# Side-chain changes in a minibinder against a polyhydroxyalkanoic acid system protein

The target was a polyhydroxyalkanoic acid system protein from Hymenobacteraceae, possibly a single domain of the full protein. Its binding site was largely hydrophobic. Helices supplied Leu22, Phe25, Pro64, Ala65, Met67, Met68, Leu74 and Met78, loops added Leu27, Phe63 and Leu69, and a strand contributed Val41. Among these lay the positively charged Lys21, Lys39 and Arg77.

Target sequence: MAKTLQYEGIKPEAFDQMKSKLKSFGLDLRENSGGFSEKGVSGKYNYSPENESLVLDELSVGFPASMMLSLDSLQQRMTEIVVQYGGRPKQ

The binder was a 66-residue protein that met this site with three helices and a loop.

Starting binder sequence: ESEYDEARRLFRRAVRRGRFSEGTMRRIAELLARYYSGFAPDPREAYNRALRYLERLDRRLRAAQQ

The predicted pose of the binder on its target:
Amino acid sequence: MAKTLQYEGIKPEAFDQMKSKLKSFGLDLRENSGGFSEKGVSGKYNYSPENESLVLDELSVGFPASMMLSLDSLQQRMTEIVVQYGGRPKQ
Amino acid sequence: ESEYDEARRLFRRAVRRGRFSEGTMRRIAELLARYYSGFAPDPREAYNRALRYLERLDRRLRAAQQ
């Protein structure tokens, strides 16, 4: 099941660093908003530098990625990365 | 050739043959665990999850040949 994650407190410089980190994992977030779909891991994102907010929507883990990880583990990892770069989950 | 492409090739060949050898299962799980390492909070758990998936698939494929 796809889920939406909302984060705040992500400064533009931190988002740039996050994009580089995510690219090393194979997720290419080249712009402030868009979609990604790479070998079973997919989603949409929208970063607002004005609001310092990031929305991850339609996250999905399909075959073959689903052999290795669950949607819950992907969500946990994304949150860990956001926190690593100074952001926090919205309530 | 990437770890993903090699794993995919091994997987497709085993499915066509209707079974996975133990060595093929381990190799696929190793390749995929490396490829997805940034997404998995626990790489050892990810490897074992892949092995269990392949073992179940192997059993289903073998049963389909009966």

Every structure and outcome described here came from computer prediction rather than laboratory measurement. Each variant carried one change and was compared with its parent, the best design up to that point.

## G38V

Taken alone, the G38V variant was predicted to bind the target more tightly than its parent, the starting design. Gly38, in the binder's second helix, had offered only a backbone hydrogen bond to the target's Arg77. Valine kept that bond and added contacts with the target's Lys21 and Phe25. Nearby, the binder's Tyr35 and Tyr36 also reached Phe25, and its Phe39 reached the target's Leu22. The small branched side chain probably filled space that glycine had left empty. G38V was carried forward.

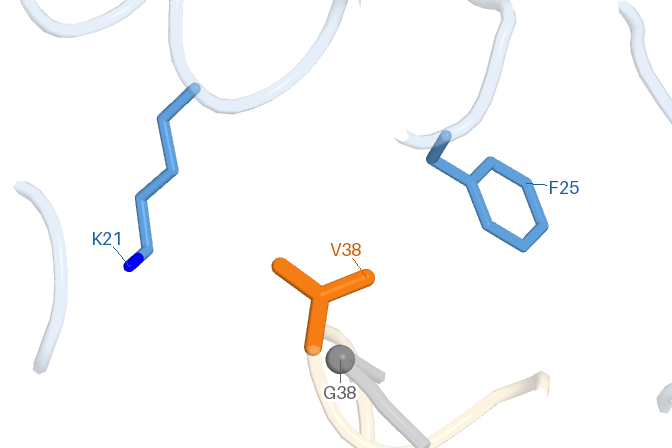
G38V is shown with the target's Lys21 and Phe25, with the old residue in gray, the new one in orange and target residues in blue. In every panel, a dashed line is a polar contact in that particular model; the text counts only contacts that most of the models share.

## Y53F

With Y53F, the binder was likely on par with its parent. Tyr53, in the third helix, lay against the target's Phe63 and Met67, and phenylalanine did the same. The two side chains differ only by a hydroxyl group, which evidently contributed little beside these nonpolar partners. The parent was retained.

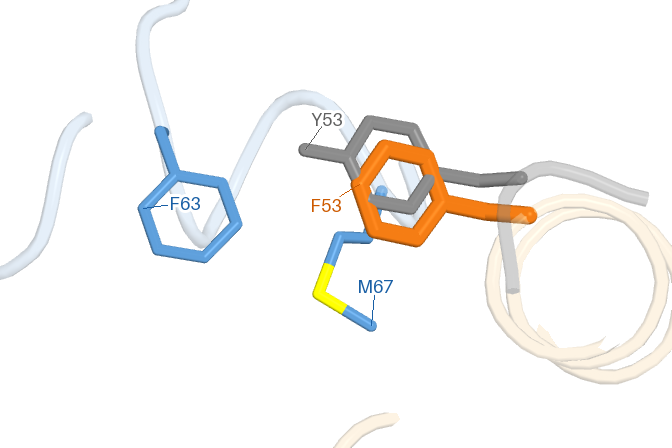
Y53F is shown with the target's Phe63 and Met67.

## Y4R

Under Y4R, predicted affinity fell sharply. Tyr4, in the first helix, had rested against the target's Lys39 and Pro64. With arginine in its place, the binder could not be positioned reliably on the target, so no new contacts could be read. An aromatic ring offers a flat face to proline and to the hydrocarbon stem of lysine, and a flexible, charged chain was probably a poor substitute. The change was discarded.

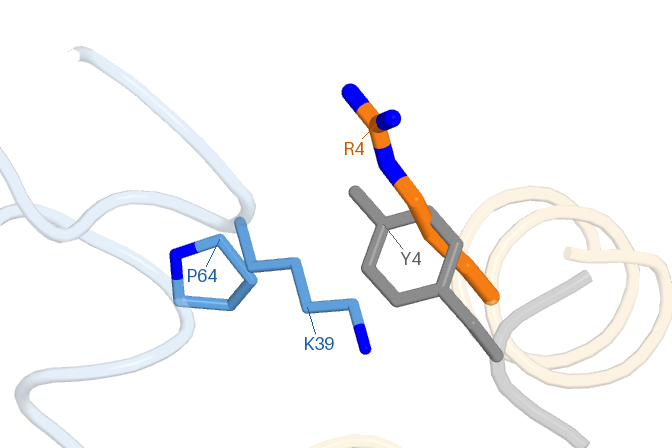
Y4R is shown with the target's Lys39 and Pro64.

## R49I

R49I was likely a setback. Arg49, in the third helix, touched the target's Met67 and Met68, whereas isoleucine reached only Met68. The backbone hydrogen bond between the binder's Ala50 and Met67 also disappeared, although the binder's Tyr36 gained contact with the target's Lys39. Arginine has a long nonpolar stem, and its reach may have mattered more here than the greater hydrophobicity of isoleucine. Arg49 stayed.

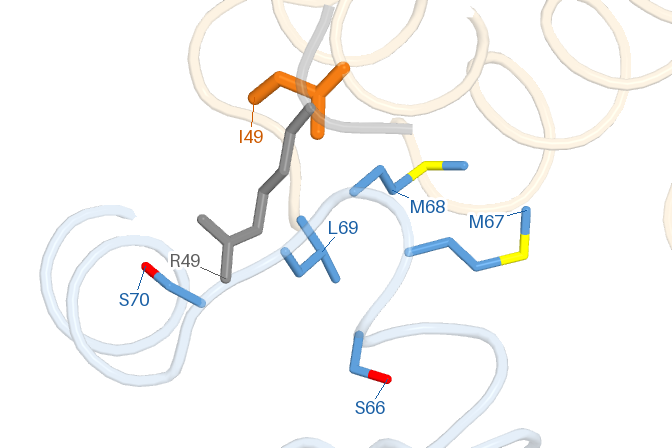
R49I is shown with the target's Ser66, Met67, Met68, Leu69 and Ser70.

## R8M

The R8M variant, on its own, was expected to bind far more tightly than its parent. Arg8, in the first helix, had made no consistent contact with the target. Methionine settled against the target's Phe63 and Pro64, a patch already touched by the binder's Phe11 and Tyr4. Its flexible, uncharged side chain probably extended that hydrophobic cluster without the cost of burying a charge. R8M joined G38V in the new parent.

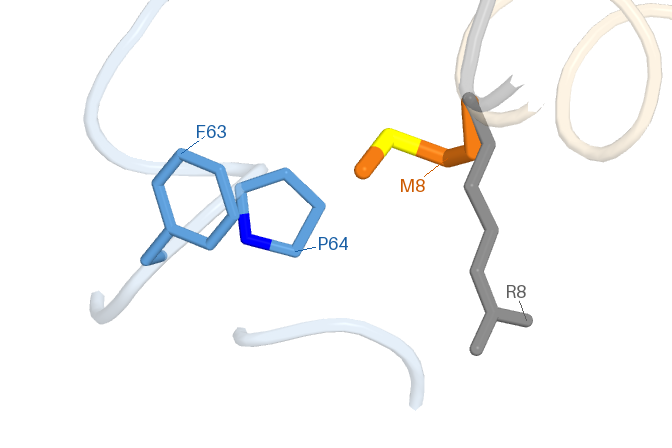
R8M is shown with the target's Phe63 and Pro64.

## L32Q

L32Q made what was likely a poorer binder. Leu32, in the second helix, contacted both Met67 and Met68 of the target, but glutamine kept only Met68. The binder's Arg49 also lost the target's Met67 and Leu69, and its Pro41 lost the target's Gln76. A polar amide seemed to suit the methionine pair less well than leucine, and the change was not kept.

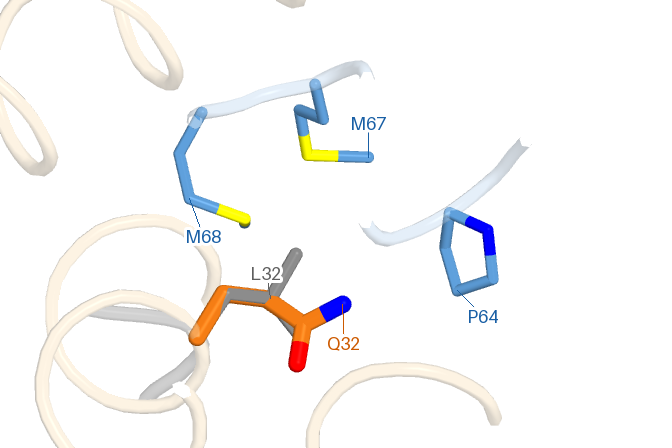
L32Q is shown with the target's Pro64, Met67 and Met68.

## F39Y

With F39Y, computed affinity went down. Phe39, in the second helix, occupied a pocket lined by the target's Leu22, Phe25, Leu27, Val41, Leu69, Leu74 and Met78. Tyrosine lost touch with Leu22, Phe25 and Met78. The binder's Tyr35 and Tyr36 also parted from Phe25, and a new hydrogen bond from Tyr35 to the target's Glu38 did not make up the difference. The nonpolar pocket probably accommodated the added hydroxyl poorly, and phenylalanine was retained.

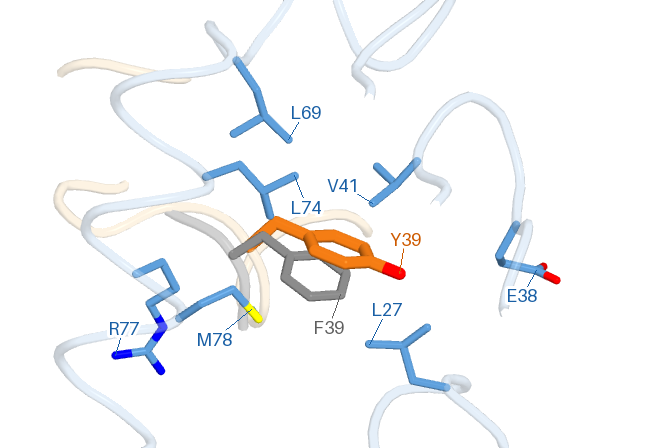
F39Y is shown with the target's Leu27, Glu38, Val41, Leu69, Leu74, Arg77 and Met78.

## Y4K

Y4K was predicted to be a major setback. Whereas tyrosine had covered the target's Lys39 and Pro64, lysine found no stable partner. The binder's Tyr36 picked up contacts with both of those residues, but it and Tyr35 lost their hold on the target's Phe25. As with arginine, a charged chain apparently could not do the work of the ring. The parent was unchanged.

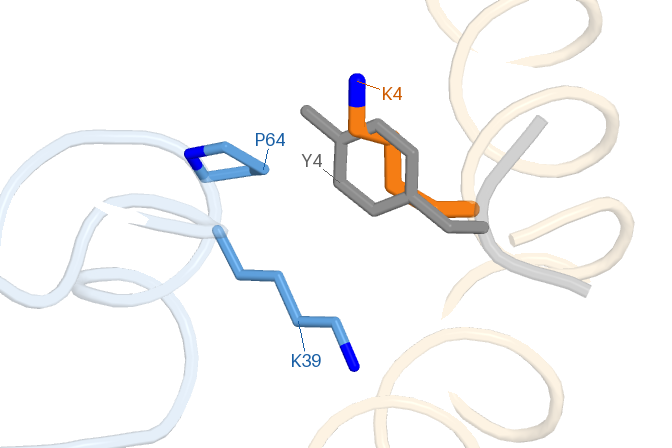
Y4K is shown with the target's Lys39 and Pro64.

## Y4D

Considered alone, the Y4D variant was modelled as binding much less tightly than its parent. Aspartate still touched the target's Lys39 but no longer reached Pro64. The binder's Tyr35 exchanged its hydrogen bond to the backbone of the target's Phe25 for one to Lys39, while the binder's Val38 and Arg49 lost the target's Lys21 and Met67, respectively.

Repulsion from Lys39 might have explained the arginine and lysine results, but not this one. The explanation that fitted all three was loss of the broad, uncharged aromatic surface. Tyr4 was kept.

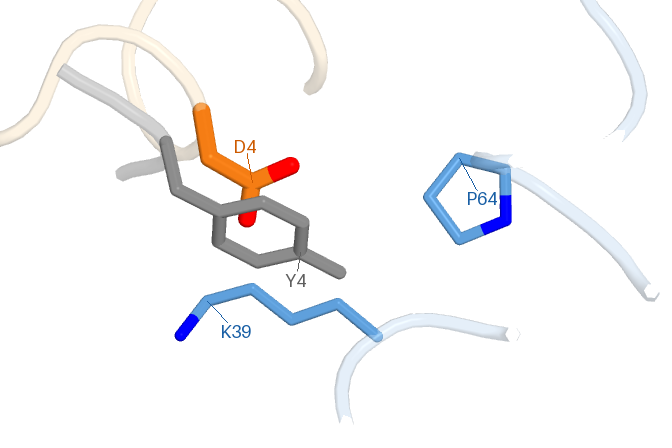
Y4D is shown with the target's Lys39 and Pro64.

## L54E

With L54E, the design was likely a far poorer binder. Leu54, in the third helix, had touched the target's Met67, and the glutamate variant yielded no dependable model of the complex. Placing a carboxylate beside methionine was probably costly, and the change may also have disturbed the packing of the binder's own helices. It was not carried forward.

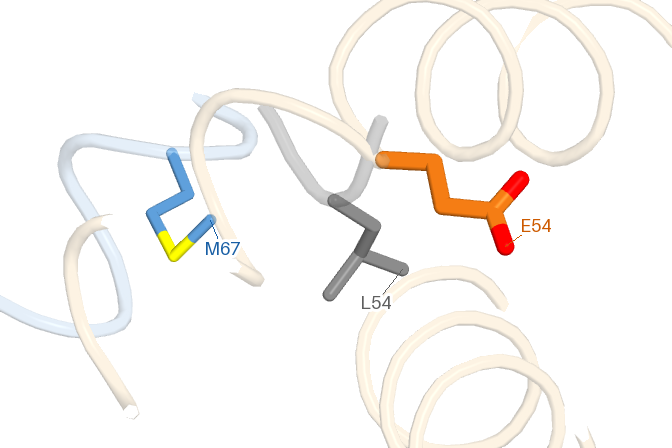
L54E is shown with the target's Met67.

## F39D

Under F39D, expected affinity dropped steeply. Phenylalanine had filled the target's hydrophobic pocket, and with aspartate the binding arrangement became too uncertain to interpret. A short, charged side chain would leave much of the pocket empty and would have to shed its water to enter. Phe39 remained.

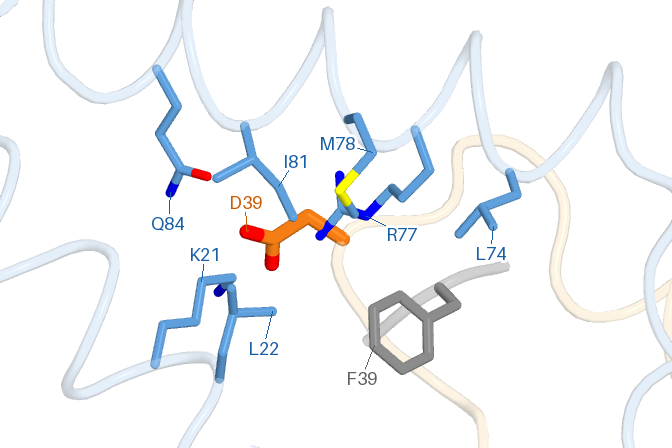
F39D, laid onto the earlier design's pose, is shown with the target's Lys21, Leu22, Leu74, Arg77, Met78, Ile81 and Gln84.

## A40E

A40E was likely a step backward. Ala40, in the loop after the second helix, only grazed the target's Leu69 and Arg77. Glutamate leaned against Leu69 and formed no salt bridge with Arg77. The binder's Arg49 lost Leu69 but gained a hydrogen bond to the backbone of the target's Met68. These shifts did not clearly explain the result, although a charge beside leucine may have been unfavorable. Alanine was retained.

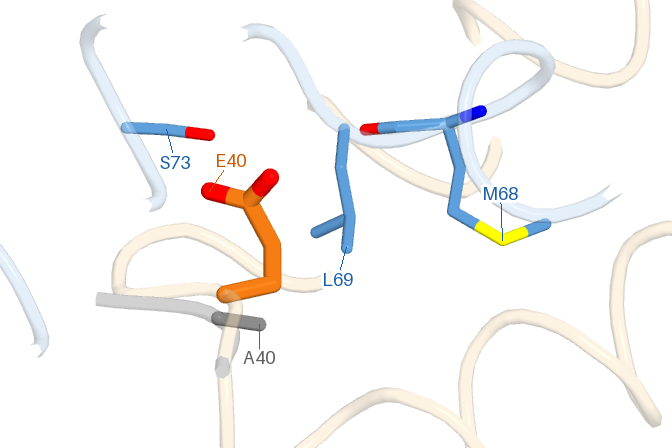
A40E is shown with the target's Met68, Leu69 and Ser73.

## F39Q

By itself, the F39Q variant was predicted to bind far less tightly than its parent. Of the target residues that had surrounded phenylalanine, glutamine touched only Leu74, and the binder's Tyr35 and Tyr36 again lost the target's Phe25. Since glutamine is neutral, charge alone could not account for the losses at this position. Together, the tyrosine, aspartate and glutamine variants suggested that the pocket favored a large, wholly nonpolar side chain. The parent stood.

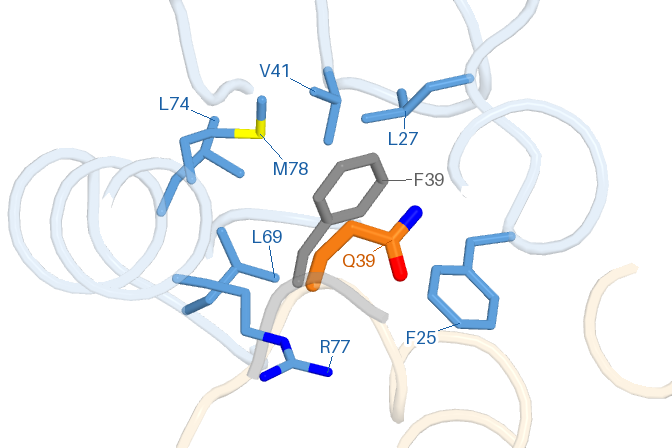
F39Q is shown with the target's Phe25, Leu27, Val41, Leu69, Leu74, Arg77 and Met78.

## Y35A

With Y35A, the design was likely a far better binder. Tyr35, in the second helix, had contacted the target's Phe25 and Lys39 and formed a hydrogen bond to the Phe25 backbone. Alanine merely brushed Phe25. The binder's Tyr36 gained the target's Lys39, its Pro41 moved from the target's Ser73 and Gln76 to Arg77, and its Val38 lost the target's Lys21.

The contacts alone did not explain so large a predicted gain. One possibility was that the bulky ring had kept neighboring residues from seating well. Y35A was carried forward with G38V and R8M.

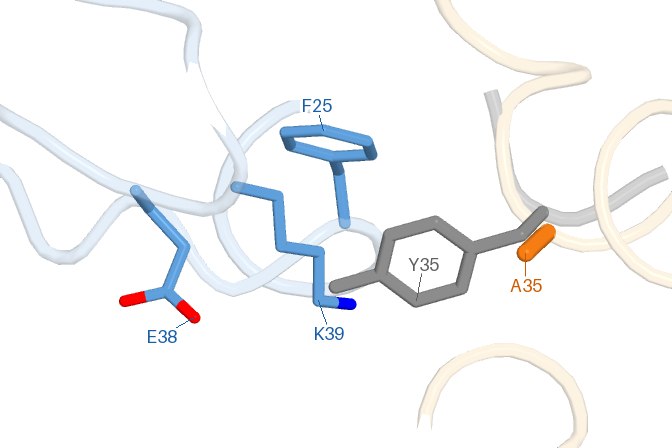
Y35A is shown with the target's Phe25, Glu38 and Lys39.

## A50I

Under A50I, predicted affinity held steady. Ala50, in the third helix, touched the target's Met68, and isoleucine reached Met67 as well. The binder's Phe11 also gained Met67, but its Leu54 lost that contact. The extra bulk seemed to redistribute the packing around the methionine without improving it, so the parent was retained.

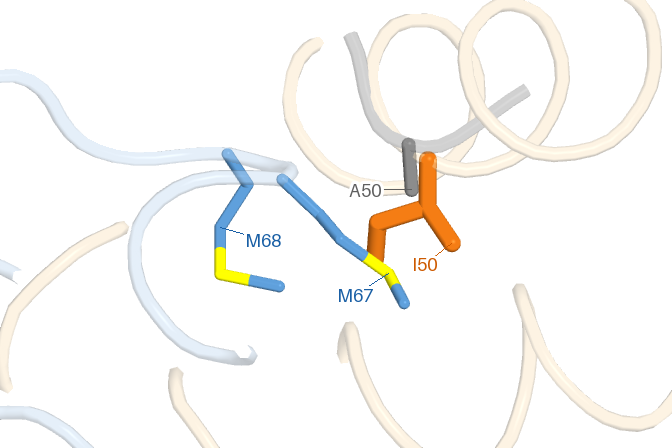
A50I is shown with the target's Met67 and Met68.

## Y53Q

Y53Q was likely a wash. Tyrosine had contacted the target's Phe63 and Met67, while glutamine kept only Met67. Taken with Y53F, this suggested that neither the hydroxyl nor the ring was essential, perhaps because the binder's Met8 and Phe11 already covered Phe63. The change was not adopted.

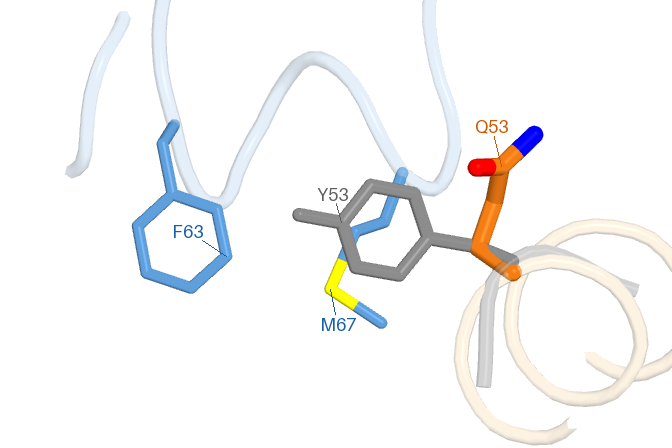
Y53Q is shown with the target's Phe63 and Met67.

## The final design

The best design combined G38V, R8M and Y35A. It was predicted to bind far better than the starting design, and its interface was modelled with confidence.

Final binder sequence: ESEYDEAMRLFRRAVRRGRFSEGTMRRIAELLARAYSVFAPDPREAYNRALRYLERLDRRLRAAQQ

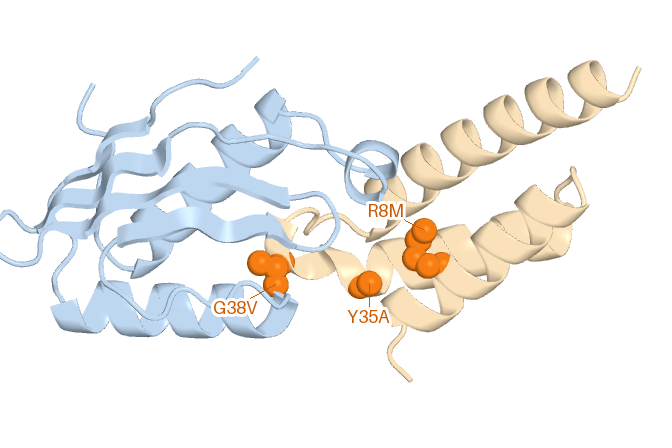
The final complex is shown with the target in pale blue, the binder in pale orange and the side chains that differ from the start as orange spheres.

## What the target wanted from a binder

The predictions favored a mainly hydrophobic interface with two aromatic anchors on the binder: Phe39 in the pocket around the target's Leu22, Phe25 and Leu74, and Tyr4 against the target's Lys39 and Pro64. Methionine at binder position 8 suited the target's Phe63 and Pro64, and valine at position 38 suited its Phe25.

Around the target's Met67 and Met68, the models preferred the binder's Leu32, Leu54 and long-reaching Arg49 to the replacements tried. Binder positions 50 and 53 were more tolerant. The binder's Tyr36 contacted the target's Phe25, Lys39, Ala65 and Met68 but was never varied, and beside it, position 35 did much better with alanine than with tyrosine.

The predictions argued against charged residues at binder positions 4, 39, 40 and 54, and against polar groups at 32 and 39. They also gave no consistent reward for simply adding contacts, favoring instead nonpolar side chains sized to the space available.